# A nanobody against an ArsR-type helix-turn-helix protein

The target was an HTH arsR-type domain-containing protein from unclassified candidate division NC10, possibly a single domain of it. The binder was a 121-residue nanobody, numbered here sequentially along its chain and not by an antibody scheme.

Target sequence: MKDMIRLLDALTNPTRMRLVRLLLREELCVCELVDALRTPQYKVSRHLSRLRNIGLVEARRNGRWMYYGIGRRVGLEGFHQDLLKVIDVHLNGSPEVRKDEIRLSRRLTMRRAGHCVVGKTCC

Starting nanobody: EVQLVESGGGTVQPGGSLRLSCEVSGTIFNYLLSGWDRQAPGKQRELVATINFLGYTKYADSVKGRFAISRDKDKNTVYLEMNNLKPEDTAVYYCDVSSTFFRRAEEYRSWGQGTQVTVSS

All structures and binding effects described here came from computation, not experiment.

In the starting design, CDR1 lay against the target's Val74, Gly75, Leu76 and Gln81. CDR2 covered a helical surface that included the target's Leu24, Arg25 and Asp88. CDR3 reached across the target's strands, around Arg60 and Tyr68, and over to its Arg72. Each mutant was made from the current lead, initially this design, and compared with it.

## CDR2 and CDR1 on the helices

Y56F made predicted binding weaker. The binder's Tyr56 had packed against the target's Arg25 and Asp88 and hydrogen-bonded to Asp88, whereas phenylalanine kept only the Arg25 contact. The two side chains differ by just a hydroxyl, so its bond to the carboxylate probably mattered.

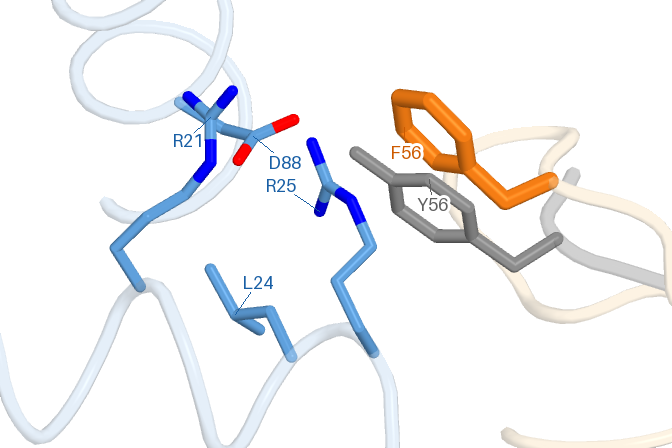
Y56F near the target's Arg21, Leu24, Arg25 and Asp88, with the old side chain gray, the new one orange and target residues blue, as in all close-ups. Here and below, any dashes link polar atoms that lie close in one sampled model; the text goes by what most predictions agree on, which may be fewer bonds.

N30Y with Y56I was computed to be unfavorable. The binder's Asn30 had contacted the target's Gln81, and its Tyr56 had held Arg25 and Asp88. The mutant could not be placed reliably, leaving its contacts unknown, though isoleucine has no hydroxyl to offer Asp88.

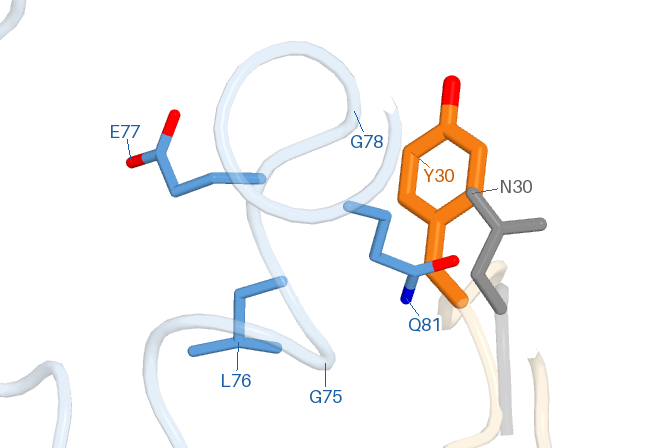
N30Y beside the target's Gly75, Leu76 and Gln81.

F29N gave much stronger predicted binding. The binder's Phe29 had rested on the target's Leu76, while Asn29 made a backbone hydrogen bond to the target's Gln81, a partner that neighboring Asn30 gave up. The binder's Asn52 and Phe101 both gained contact with the target's Arg25. Because the bond at position 29 used the backbone, the smaller residue may have helped by letting the loops settle differently. This mutant became the current lead.

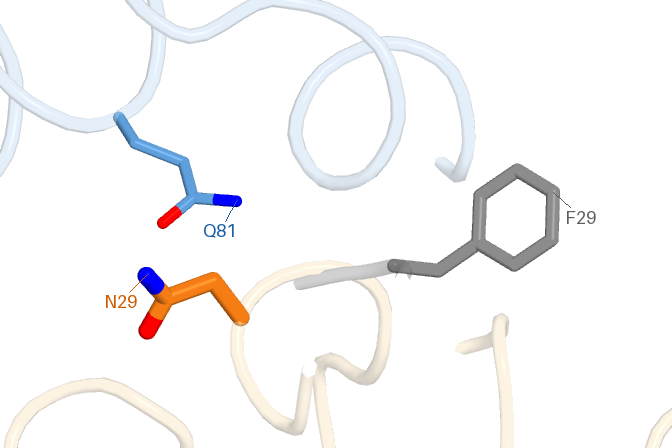
F29N and the target's Gln81, with the old binder laid onto the new pose.

## Around Arg72 and the neighboring helices

N30Y combined with Y108H was inferior by the score. Binder position 30 only grazed the target with either side chain. His108 exchanged the tyrosine's packing on the target's Arg72 for a hydrogen bond. The smaller ring may have covered the arginine less well, but its effect was not isolated.

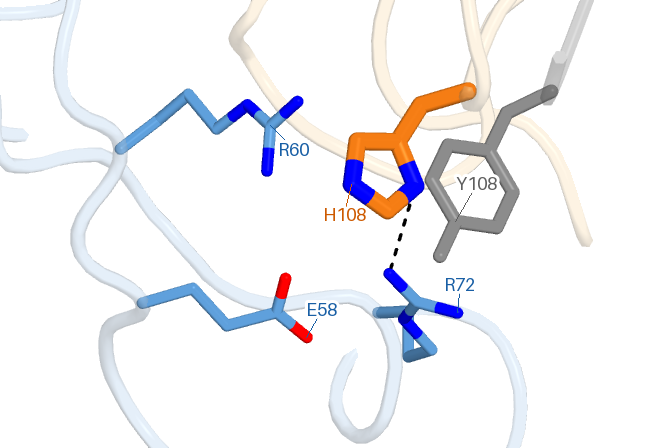
Y108H among the target's Glu58, Arg60 and Arg72.

F53E plus S99N was far less likely to bind, by the model. The binder's Phe53 had packed against the target's Val74 and Leu84, but glutamate lost both and the pose shifted. Binder position 99 merely brushed the target's Arg72 before and after. A charge facing a hydrophobic patch was the more plausible cause.

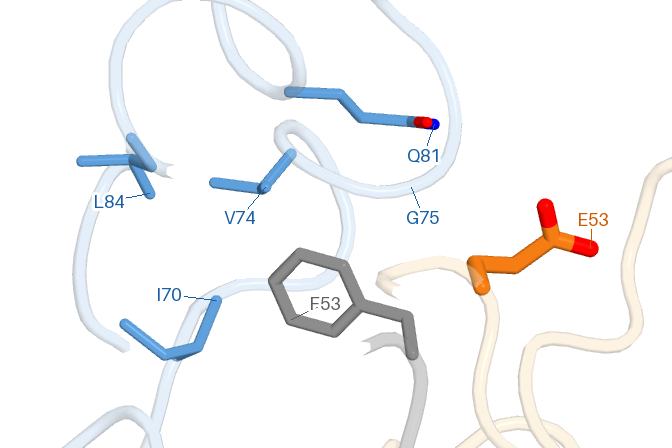
F53E near the target's Ile70, Val74, Gln81 and Leu84.

## CDR3 on the strands

With F102D and E107F, predicted binding was much weaker. The binder's Phe102 had spread over the target's Glu27, Glu58 to Arg60, and Tyr67 to Gly69. Aspartate kept only Arg60, forming a salt bridge, while Phe107 lost the bridge Glu107 had made to that arginine. The relocated charge pair apparently could not make up for the broad aromatic contact.

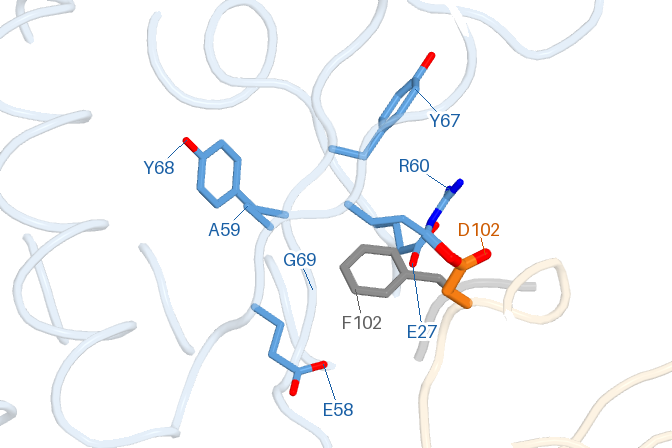
F102D over the target's Glu27, Arg60, Tyr67 and Tyr68.

S99L together with R104S was computed to be favorable. Leu99, like the serine before it, scarcely reached the target's Arg72. The binder's Arg104 had hovered near the target's Arg60 and Asn62, whereas Ser104 hydrogen-bonded to the former and packed on the latter. A short, neutral side chain may have suited this positively charged spot, though neither replacement was tested alone. Both were carried into the current lead.

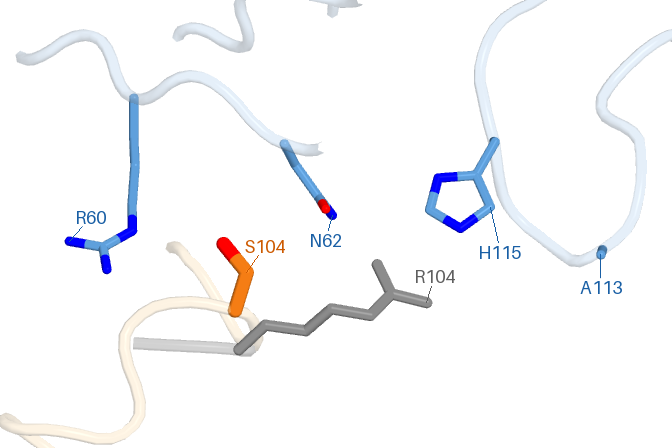
R104S beside the target's Arg60, Asn62, Ala113 and His115.

## The surface around Leu24

N52D weakened predicted binding. The binder's Asn52 had hydrogen-bonded to the backbone of the target's Leu24 and Arg25, and aspartate lost those bonds. An asparagine amide can donate hydrogen bonds to backbone carbonyls, but a similarly sized carboxylate cannot, which probably explained the result.

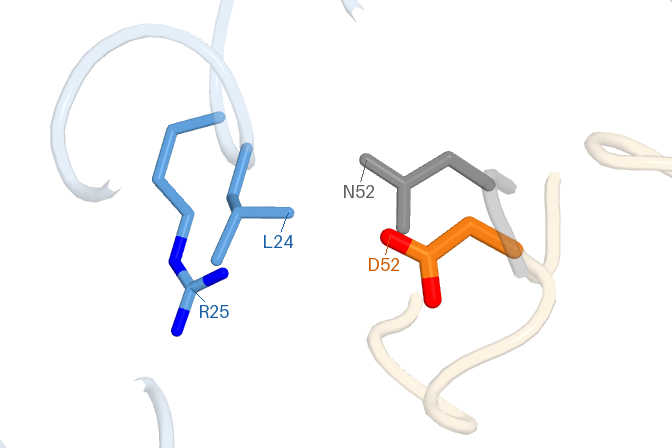
N52D next to the target's Leu24 and Arg25.

The pair Y56R and F101D was far inferior by the score. Binder Tyr56 had bonded to the target's Arg21 and Asp88; arginine lost both and sat against the like-charged Arg25. Binder Phe101 had packed on the target's Leu24, Glu26, Gly69 and Ile70, but aspartate made only glancing contacts. Either new charge could have been costly.

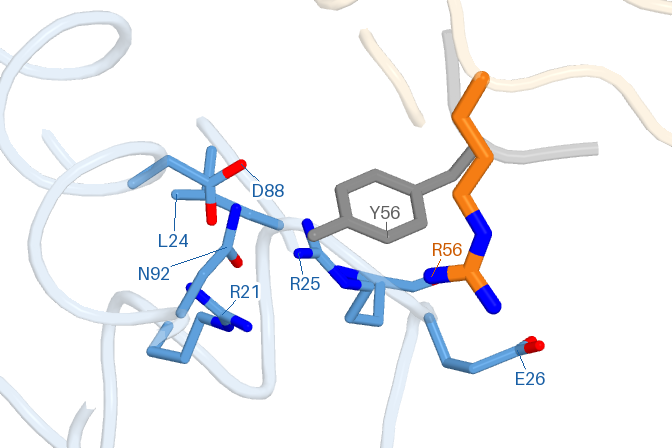
Y56R among the target's Arg21, Leu24, Arg25 and Asp88.

L32Y with Y56F was computed to be strongly unfavorable. The binder's Leu32 had fitted against the target's Val74 and Gly75, while the bulkier tyrosine lay on Ile70 instead, a contact that binder Phe53 lost. Phe56 again retained only the target's Arg25. The setback exceeded that of Y56F in the starting design, suggesting that Tyr32 added to it.

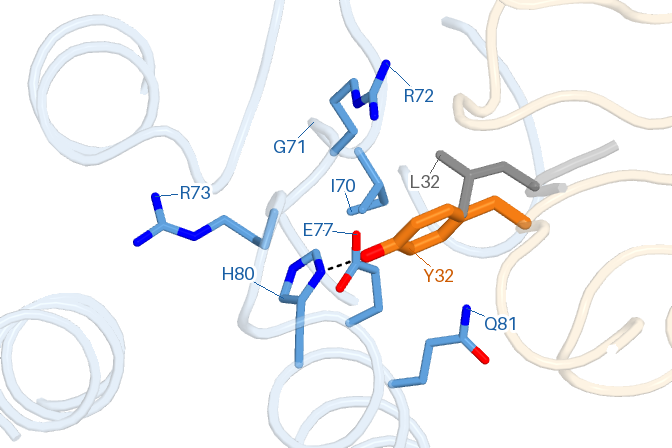
L32Y near the target's Ile70, Arg72 and Gln81.

## The margins of the site

L99Q left predicted binding essentially unchanged. Both side chains only skimmed the target's Arg72, so this binder position seemed to contribute little directly. The current lead kept Leu99.

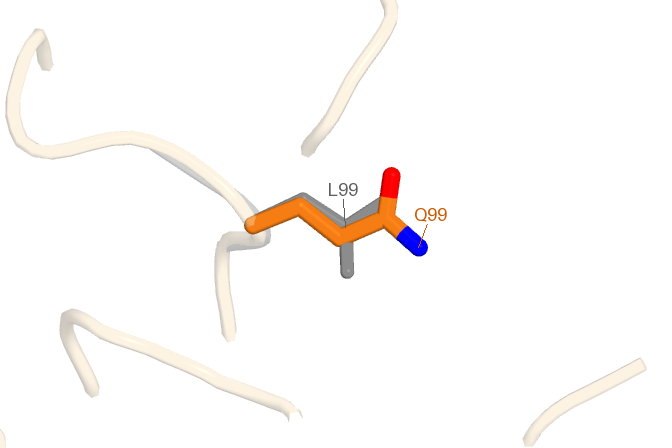
L99Q, with no target residue close enough to be drawn.

L54V and T100S together were superior by the score. Binder Val54 kept the leucine's packing on the target's Leu24 and Asp88 but released Lys85, and Ser100 lay against the target's Arg72 as threonine had. The binder's Phe53, Phe101 and Arg103 gained contacts with the target's Leu24, Leu23 and Glu27, respectively. The smaller side chains may have allowed closer seating, and both joined the current lead.

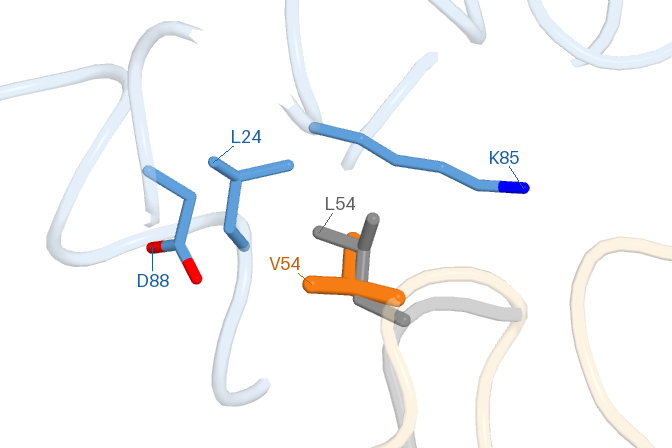
L54V beside the target's Leu24, Lys85 and Asp88.

## Nonpolar contacts of the loops

F101L with F102S produced much weaker predicted binding. Binder Phe101 had spanned the target's Leu23, Leu24, Glu26, Gly69 and Ile70, of which leucine reached only Ile70. Ser102 traded the ring's wide coverage of the strands for a hydrogen bond to the target's Glu27. Together, these smaller residues probably left too much surface uncovered.

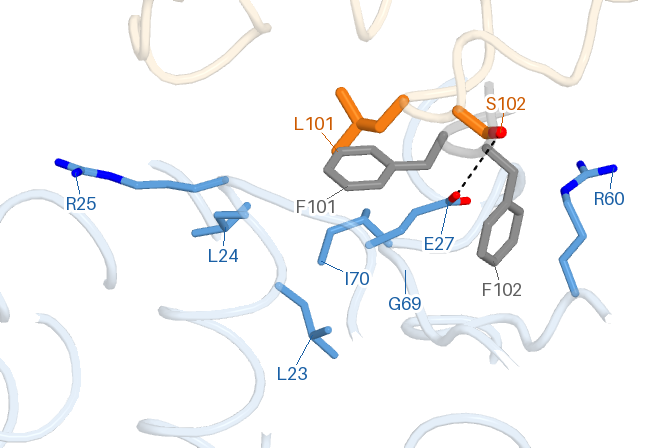
F101L and F102S near the target's Leu24, Glu27, Arg60 and Ile70.

L32D plus R103F was much less likely to bind, by the model. Binder Asp32 hydrogen-bonded to the target's Gln81 but abandoned the leucine's packing on Val74 and Gly75. Phe103 preserved the arginine's backbone bond to the target's Glu27. The contacts thus pointed toward position 32, although removing a positive charge near Glu27 may also have hurt.

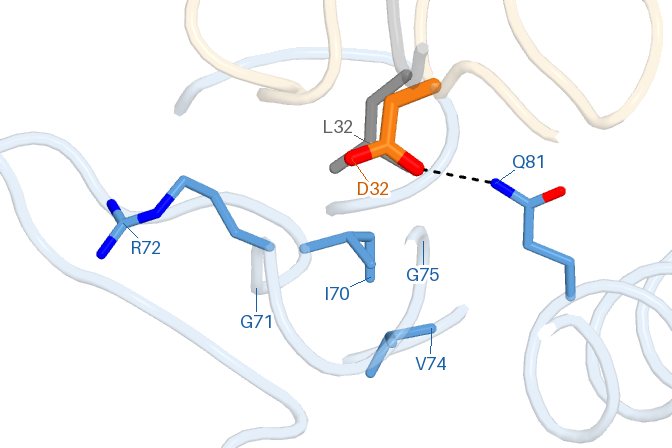
L32D among the target's Val74, Gly75 and Gln81.

Y56I with F102I was computed to be unfavorable. Binder Ile56 still packed on the target's Leu24 and Arg25 but lacked the tyrosine's hydrogen bonds to Arg25 and Asp88. Ile102 retained part of the strand contact while losing the target's Glu27, Glu58 and Tyr67. Hydrophobicity alone seemed insufficient to stand in for this pair of aromatics.

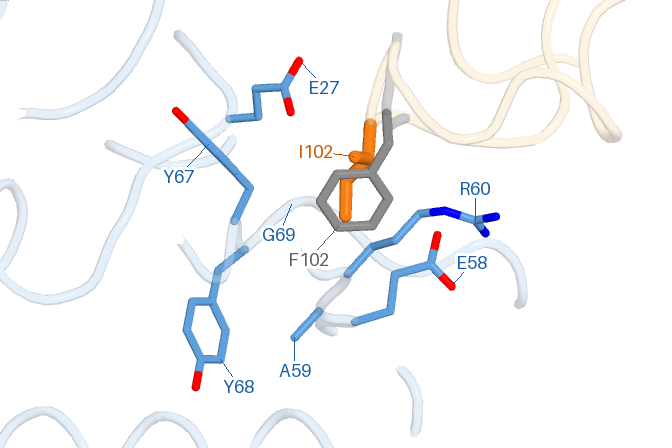
F102I over the target's Glu27, Glu58, Arg60 and Tyr68.

## What the target wants from a binder

The best design carried F29N, L54V, S99L, T100S and R104S. Its predicted binding was far stronger than that of the starting nanobody, and its interface was modelled with confidence.

Final nanobody: EVQLVESGGGTVQPGGSLRLSCEVSGTINNYLLSGWDRQAPGKQRELVATINFVGYTKYADSVKGRFAISRDKDKNTVYLEMNNLKPEDTAVYYCDVSLSFFRSAEEYRSWGQGTQVTVSS

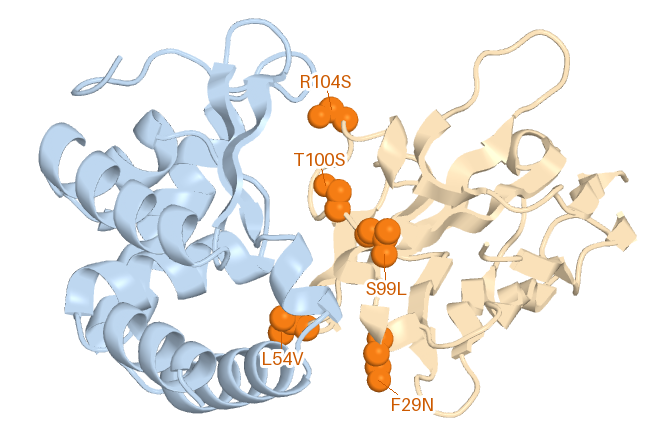
The whole final complex, with the target pale blue, the binder pale orange and side chains that differ from the start as orange spheres.

The predictions favored broad aromatic packing from the binder: Phe101 over the target's Leu23, Leu24 and Ile70, Phe102 across the strands, and Phe53 beside Leu32 at the target's Val74. Support for these came from paired replacements, so their individual shares remained uncertain. Single replacements supported a hydroxyl-bearing ring at binder position 56 for the target's Asp88, an amide donor at 52 for the Leu24 backbone, and asparagine over phenylalanine at 29.

Around this core, the favored design had compact residues at binder positions 54, 100 and 104, and it kept Glu107 and Tyr108 facing the target's Arg60 and Arg72. Position 99 appeared tolerant. The predictions argued against putting charges on the nonpolar patches, shrinking the CDR3 phenylalanines, enlarging Leu32, or removing the hydrogen-bonding groups of Asn52 and Tyr56.